Student: The target is the effector-associated constant component EACC1 from Streptomyces, with this sequence: MTTTEAAPVAFEITLPDGGRVPDGLRVFIARDPSLRGAVRAQWEPRRVQGGTLGDGLDVLTLAVTGVLALPSAIETVKRWVSSQGGEAASVVISRDGVSVTISGVEDAEQLQNLAAALLPSSSASVEELGDQDPSAVS

The starting design is an 84-residue minibinder: SLEALEEEAEVRAFIIRKITAIGKDALDKLKAGKMKNKTDRVMLQNEFGPYDITMTYDYENGRPVFYFRVVHKGRTRTFRVTFN

Modelled complex:
Amino acid sequence: MTTTEAAPVAFEITLPDGGRVPDGLRVFIARDPSLRGAVRAQWEPRRVQGGTLGDGLDVLTLAVTGVLALPSAIETVKRWVSSQGGEAASVVISRDGVSVTISGVEDAEQLQNLAAALLPSSSASVEELGDQDPSAVS
Amino acid sequence: SLEALEEEAEVRAFIIRKITAIGKDALDKLKAGKMKNKTDRVMLQNEFGPYDITMTYDYENGRPVFYFRVVHKGRTRTFRVTFN
Repeated sequence: MTTTEAAPVAFEITLPDGGRVPDGLRVFIARDPSLRGAVRAQWEPRRVQGGTLGDGLDVLTLAVTGVLALPSAIETVKRWVSSQGGEAASVVISRDGVSVTISGVEDAEQLQNLAAALLPSSSASVEELGDQDPSAVS
Repeated sequence: SLEALEEEAEVRAFIIRKITAIGKDALDKLKAGKMKNKTDRVMLQNEFGPYDITMTYDYENGRPVFYFRVVHKGRTRTFRVTFN
């Protein structure tokens, strides 16, 4: 018997073109002791969308448990991207159709901002001040 | 078209959700004395492409107020965000 605190939140990791990331990333995340118990990385079948021809491709999925584990997971991904070298190395982390790009050059503040962008919003008052749409017809 | 109206609604909802989250993180950093720059830039994307987001903050009546400029597909939208 185990005590369950909260359901994990899943995030997908892909290359910028939507392709599979190297398995080395999954292994790197799995070996990070700071993520043990809070982040689990596994390959999952990618969901098939209407109008798309068959899709048997897997996608790397992070199951994140705990309110503060996401910034740590993003930091680990950033460290892996930094370690890869190469000219255009980067990965995309996404949830609910929202994605952020990790290129390996982010500082700690930038990583926190990226994590905040992936999380559900808090209570706020938002006022739209302007909207300049060049496609609008006069 | 119906498809264009649905996309517009999803784009706006995405923007509002994300600027709120970015603003909350910035508010927390301001409260902790850890905010390094008055202006910050974040690049995000979803199924409708990239969003170029610039945030700045100011104070109104002693309270932080966050201003966002969001560029998406050439369309520029600006927002004022506050937290209670």

How does it sit on the target?

Tutor: The structures and the changes in binding we discuss are all predictions, not measurements. The binder's fourth strand pairs, backbone to backbone, with the target strand running from S125 to Q132. Along it, binder R75, R77 and R80 form salt bridges with acidic target residues, while F79 and V81 rest against target V126. The binder's helix and first strand cover a second area, which includes target V98, a helix containing E109, Q112, N113, A116 and A117, and the serine-rich loop after it.

Each mutant is compared with its parent, the best design up to that point.

Student: What does L5A do? Binder L5 is in the helix and has no steady contact with the target.

Tutor: Computed binding is about the same, so the parent stays. A5 has no steady partner either. The pose shifts, and binder N84 gains a backbone hydrogen bond with target S123, without a clear benefit.

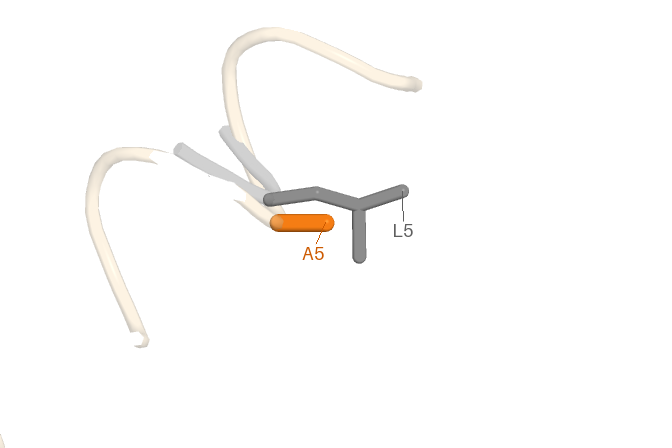
L5A, with the parent laid onto the new pose and no target residue near enough to draw; close-ups show old side chains in gray, new ones in orange and target residues in blue. Throughout, dashed lines are the polar contacts of just the one model drawn; the text follows the consensus of the predictions, so the two can differ.

Student: And R75H/F79R, in the fourth strand? R75 forms salt bridges with target D131 and D133, and F79 lies against V126 and E128.

Tutor: The pair is computed to be unfavorable and is dropped. The mutant cannot be placed reliably, so its contacts are unknown. Histidine is mostly uncharged, and arginine is a poor neighbor for valine, so either mutation could be responsible.

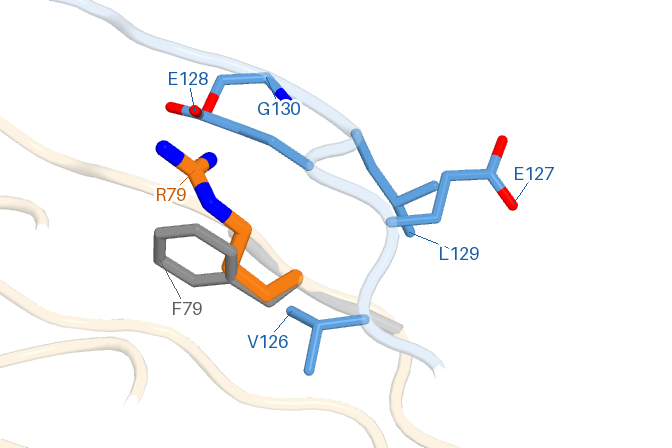
F79R laid onto the parent's pose, beside target residues V126 to G130.

Student: What about K18R/T20S in the helix? K18 touches target V98 and hydrogen-bonds to the A117 backbone, while T20 rests on S121 and A124.

Tutor: Together they are computed to be neutral and are not kept. R18 retains the lysine's contacts and adds a hydrogen bond to the target's L119 backbone. S20 only grazes the serine-rich loop and V126, and binder F83 gains contact with target S123. The pair cannot tell us what either mutation does alone.

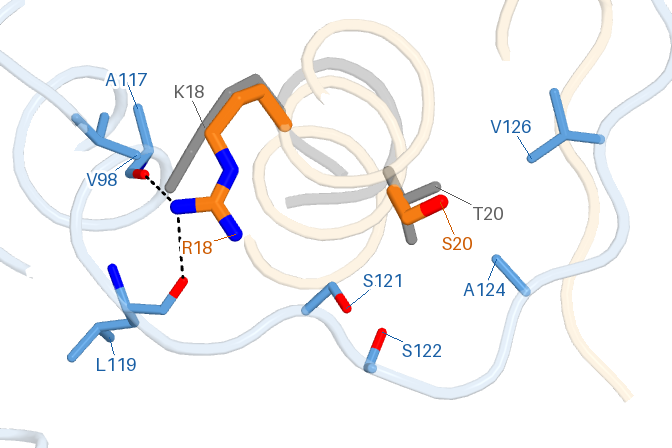
K18R/T20S with target V98, A117, L119, S121, S122, A124 and V126.

Student: Binder Q45, in the first strand, uses its backbone to hydrogen-bond to target S99. How does Q45K fare?

Tutor: Computed binding hardly moves, and the parent stands. The pose shifts, leaving K45 without a lasting contact, so that hydrogen bond seems dispensable in this design.

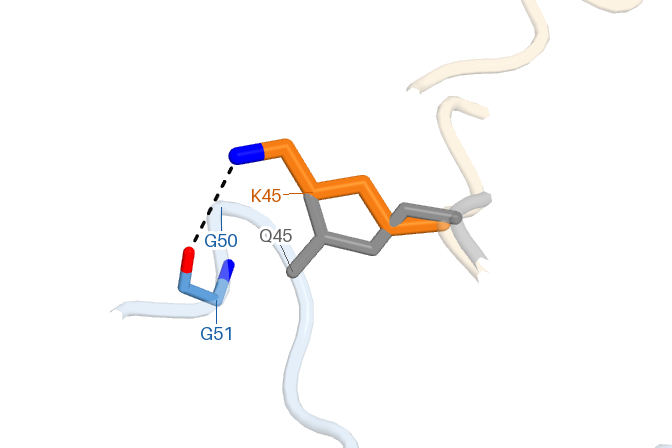
Q45K with target G50 and G51, the parent laid onto the new pose.

Student: D25E lengthens a helix residue that leans on target A116. Does that matter?

Tutor: There is no clear change in computed binding, so D25 stays. E25 makes no steady contact, which suggests that an acid touching A116 contributes little.

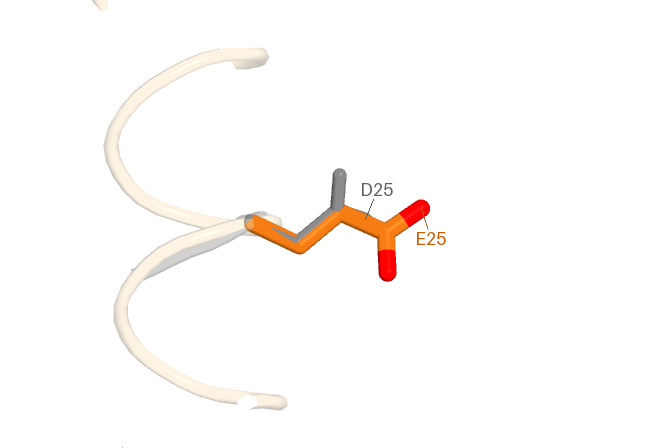
D25E, with the parent laid onto the new pose and no target residue in range.

Student: In the fourth strand, R77 forms a salt bridge with target E128 and touches D131. What happens with R77H?

Tutor: Computed binding goes down, and the mutation is discarded. No dependable pose emerges. Histidine probably lacks both the reach and the charge that suit arginine to this acidic strand.

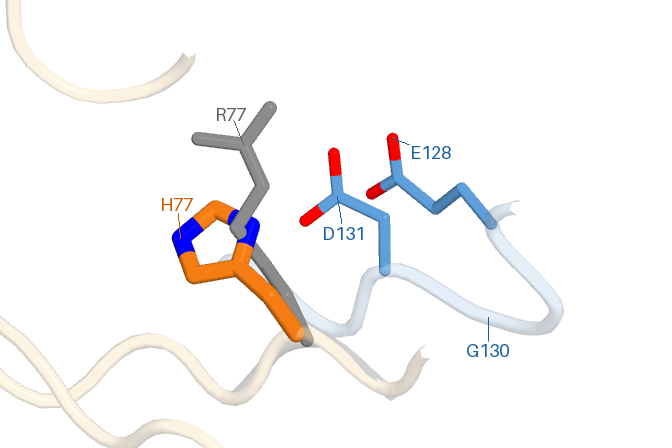
R77H laid onto the parent's pose, near target E128, G130 and D131.

Student: And F14M, where the helix meets target V98?

Tutor: It is computed to be neutral and is left behind. M14 loses that contact as the pose shifts. Binder N84 gains a backbone hydrogen bond with target S123, while binder E8 comes near the like-charged target D131. These gains and losses may cancel.

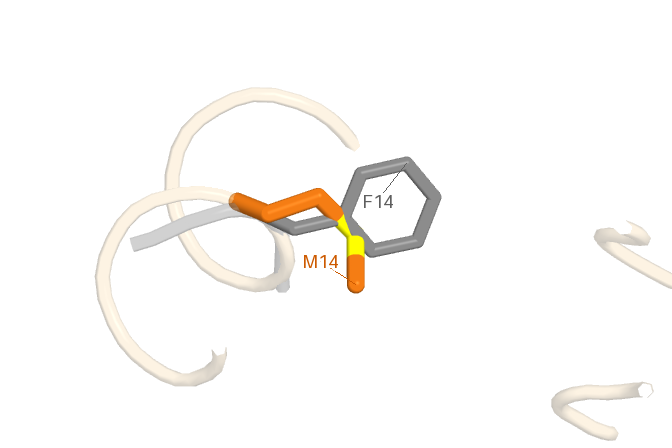
F14M, with the parent laid onto the new pose and no target residue close enough to show.

Student: What about K29R/L44V? K29, in the helix, touches target Q112, and L44, in the first strand, touches A117.

Tutor: Computed binding goes up, and this mutant becomes the parent. R29 still touches Q112, and adds a salt bridge with target E109 and a hydrogen bond to N113. V44 fits against both V100 and A117. Elsewhere, binder K18 gains a hydrogen bond to the target's L119 backbone, and binder T20 and A21 gain contacts with S122 and S121, respectively. Arginine's broad tip can serve several polar partners, and valine suits a strand, so either or both may help.

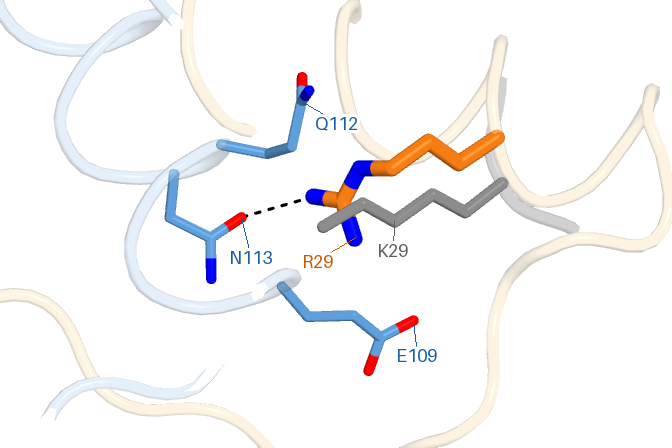
K29R with target E109, Q112 and N113.

Student: In this parent, binder loop residue N37 lies against target E109 and hydrogen-bonds to it through both backbone and side chain. What does N37S do?

Tutor: It is computed to be unfavorable, so N37 remains. S37 only brushes E109, and binder K18 loses its bond to the target's L119 backbone. Serine is probably too short to hold the glutamate as asparagine does.

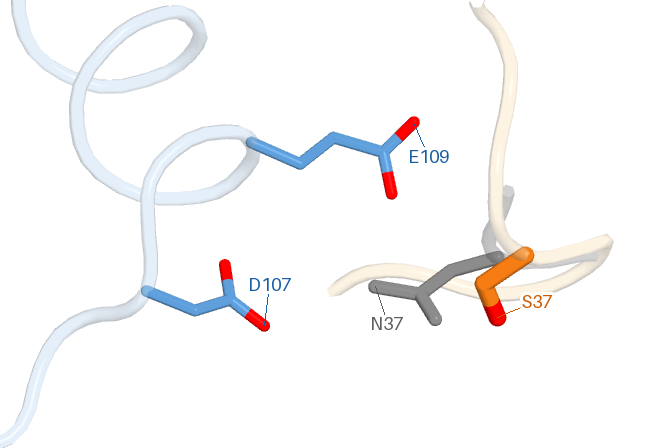
N37S with target D107 and E109.

Student: What about T20S by itself? In the helix, T20 now rests against target S121, S122 and A124.

Tutor: Computed binding rises sharply, and S20 joins the parent. It makes only glancing contact with those residues and V126. Removing a methyl group may relieve crowding against the loop, though the contacts alone do not explain so large a gain. The same mutation was neutral alongside K18R in the starting design, so its effect appears to depend on the surrounding sequence.

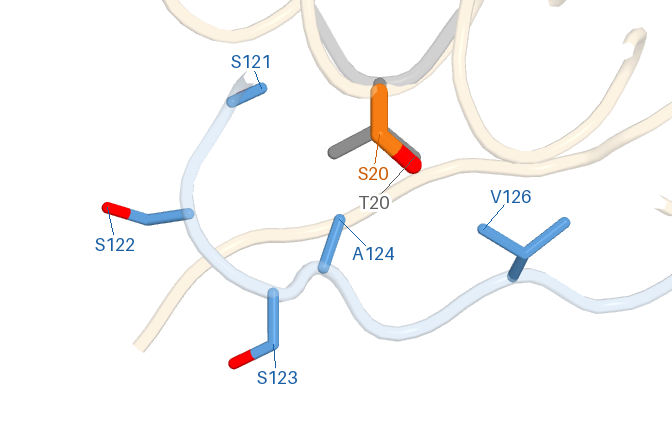
T20S with target S121 to A124 and V126.

Student: R29L replaces the helix arginine that reaches target E109, Q112 and N113. How does it compare?

Tutor: It is computed to be strongly unfavorable, and R29 is retained. The mutant has no trustworthy pose. Leucine's side chain can form neither a salt bridge nor a hydrogen bond, which supports the idea that this patch prefers a polar, positive partner.

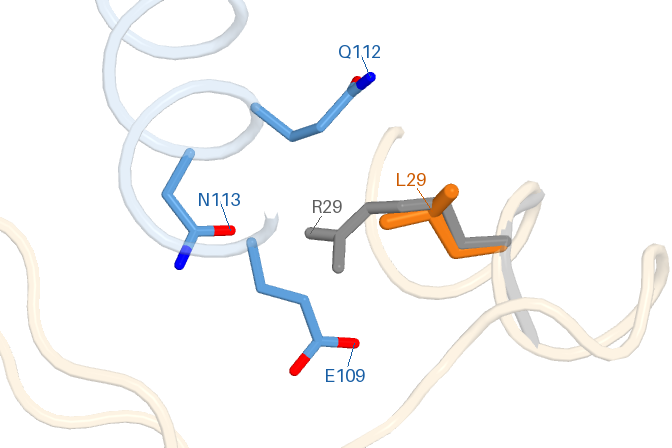
R29L laid onto the parent's pose, near target E109, Q112 and N113.

Student: Binder T82, in the fourth strand, pairs its backbone with target S125. What about T82G?

Tutor: Computed binding falls steeply, so the parent stays. G82 makes the same hydrogen bond, so the contacts offer no explanation. Threonine favors strands, whereas flexible glycine may make this one harder to hold in shape.

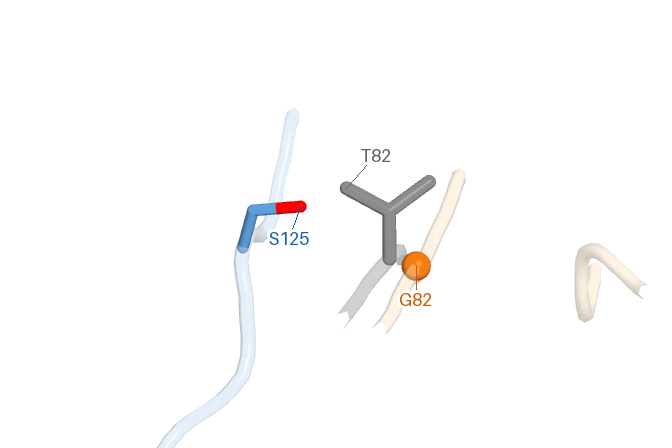
T82G with target S125.

Student: And D40K/Q45E, in the first strand? D40 sits near the like-charged target E109. Q45 now pairs its backbone with target S99 and hydrogen-bonds to T101.

Tutor: The combination is computed to be very unfavorable and is dropped. K40 touches and hydrogen-bonds to target N113, while E45 keeps the S99 pairing but loses T101. Binder K36 and N37 lose their backbone bonds to target E109, and binder V44 loses contact with V100. Those losses may outweigh any relief from charge repulsion, but we cannot assign them to one mutation.

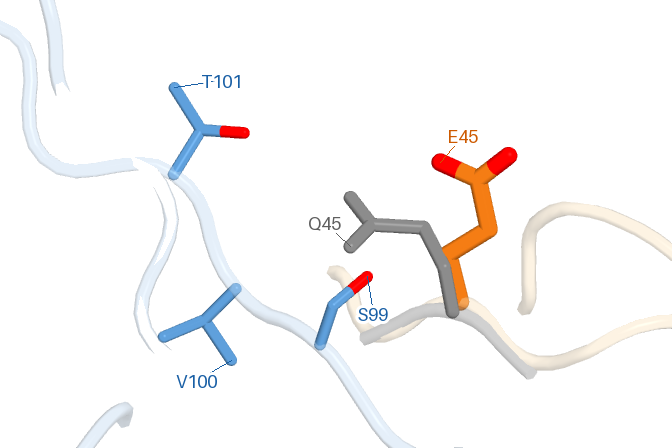
Q45E with target S99, V100 and T101.

Student: A4, near the start of the binder's helix, has no regular target partner. Does A4E change anything?

Tutor: Computed binding stays level, and the parent is unchanged. E4 finds no partner either, so the added charge probably lies outside the interface.

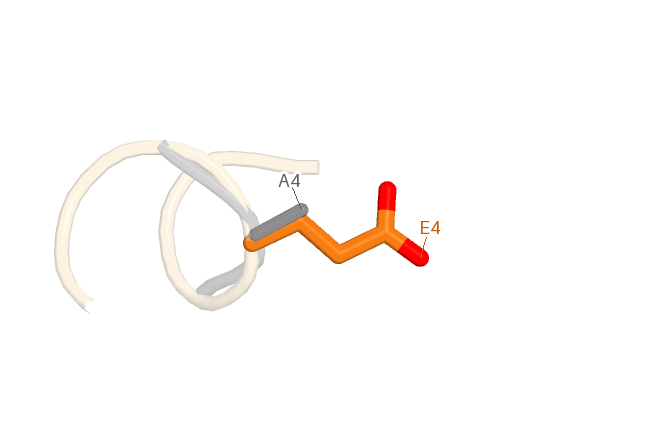
A4E, with no target residue near enough to draw.

Student: What about S20Y, at the helix position that skims target S121, S122, A124 and V126?

Tutor: Computed binding drops a long way, so S20 stays. No reliable pose is found. A bulky ring probably cannot fit against the loop, consistent with serine doing at least as well as threonine here.

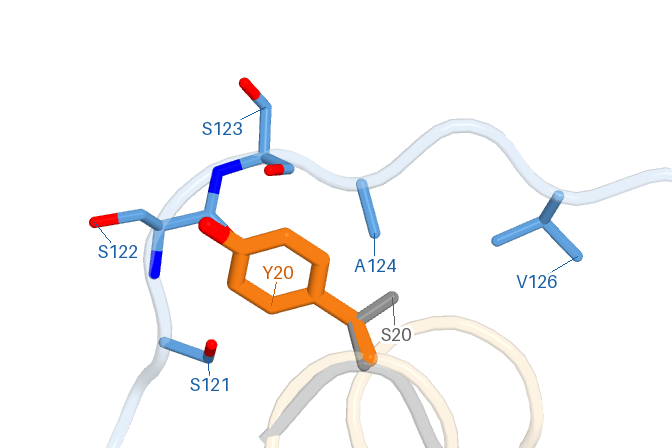
S20Y laid onto the parent's pose, near target S121 to A124 and V126.

Student: How does K36Y/R77L fare? Loop residue K36 bonds through its backbone to target E109, and R77 still has its salt bridge with E128 and contact with D131.

Tutor: This mutant is computed to be highly unfavorable and is set aside. Its placement is too uncertain to give contacts. Losing the charge at position 77 is a plausible cause, given R77H, but K36Y may contribute too.

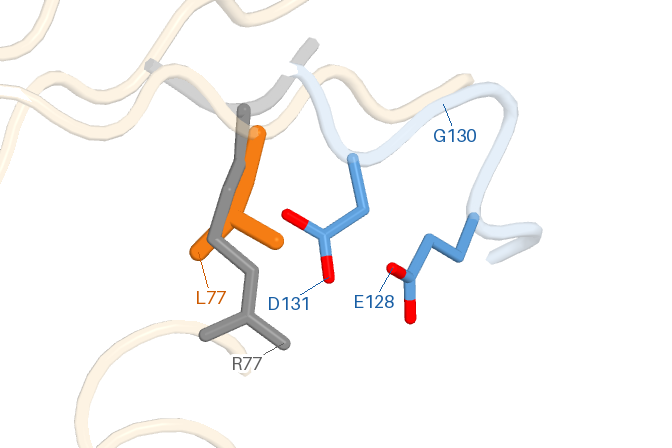
R77L with target E128, G130 and D131.

Student: Binder E47 sits in a loop and only just reaches target G97. What does E47L do?

Tutor: There is a large fall in computed binding, and E47 is kept. L47 has the same faint contact with G97, so the contacts do not account for the result.

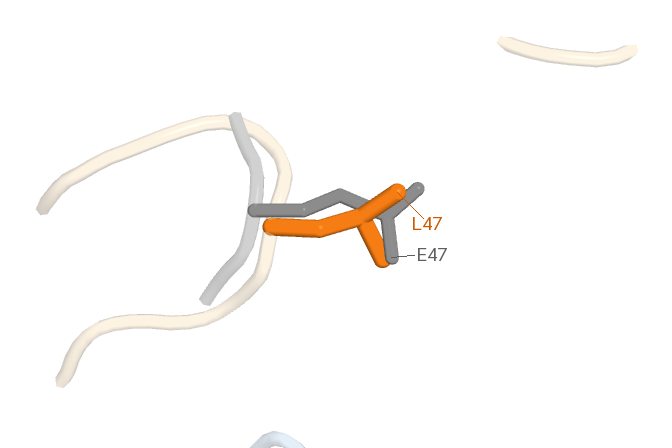
E47L, with no target residue within drawing range.

Student: And D25N? In the helix, D25 still leans on target A116.

Tutor: It is computed to be favorable and is carried forward. N25 keeps the A116 contact and adds a hydrogen bond to target Q112, although binder Q45 loses its bond to T101. Asparagine is about the size of aspartate, but it is uncharged and can donate a hydrogen bond. That may explain why it helps where glutamate, in the starting design, did not.

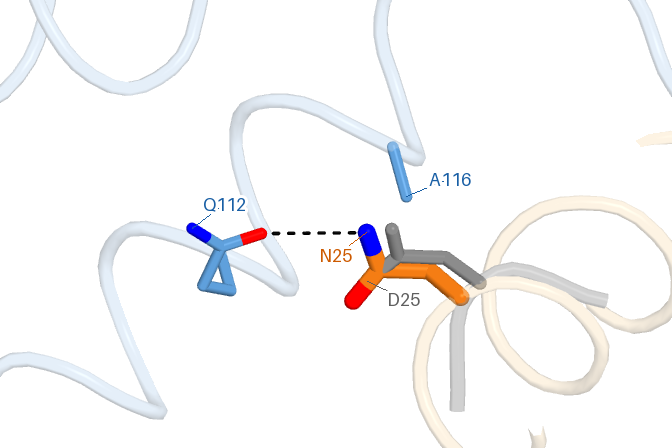
D25N with target Q112 and A116.

Student: Which design comes out best overall?

Tutor: The one carrying T20S/D25N/K29R/L44V. Its computed binding is far better than the starting design's, and its interface is predicted with confidence. Its sequence is: SLEALEEEAEVRAFIIRKISAIGKNALDRLKAGKMKNKTDRVMVQNEFGPYDITMTYDYENGRPVFYFRVVHKGRTRTFRVTFN

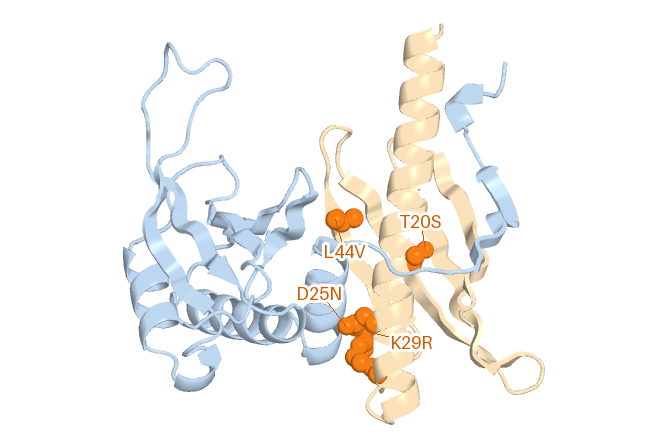
The final complex, with the target in pale blue, the binder in pale orange and the side chains of T20S/D25N/K29R/L44V as orange spheres.

Student: So what does this target want from a binder?

Tutor: The predictions favor a binder strand paired along target S125 to Q132, with arginine at 77 facing the acids and a strand-forming threonine at 82. The modelled interface also uses binder R12 and R75 for salt bridges, and hydrophobic I16, F79 and V81 to cover target V126, though none of these is mutated alone.

Against the target's helix, they favor polar side chains with suitable reach: arginine at 29 for E109 and N113, asparagine at 37 for E109, and asparagine at 25 for Q112. Valine at 44 fits beside target V100 and A117, though its separate contribution is unknown. Position 20, facing the serine-rich loop, does best when small.

They argue against bulk at 20, leucine at 29 or 47, a shorter side chain at 37, loss of the charge at 77, glycine at 82, and the pairs D40K/Q45E and R75H/F79R.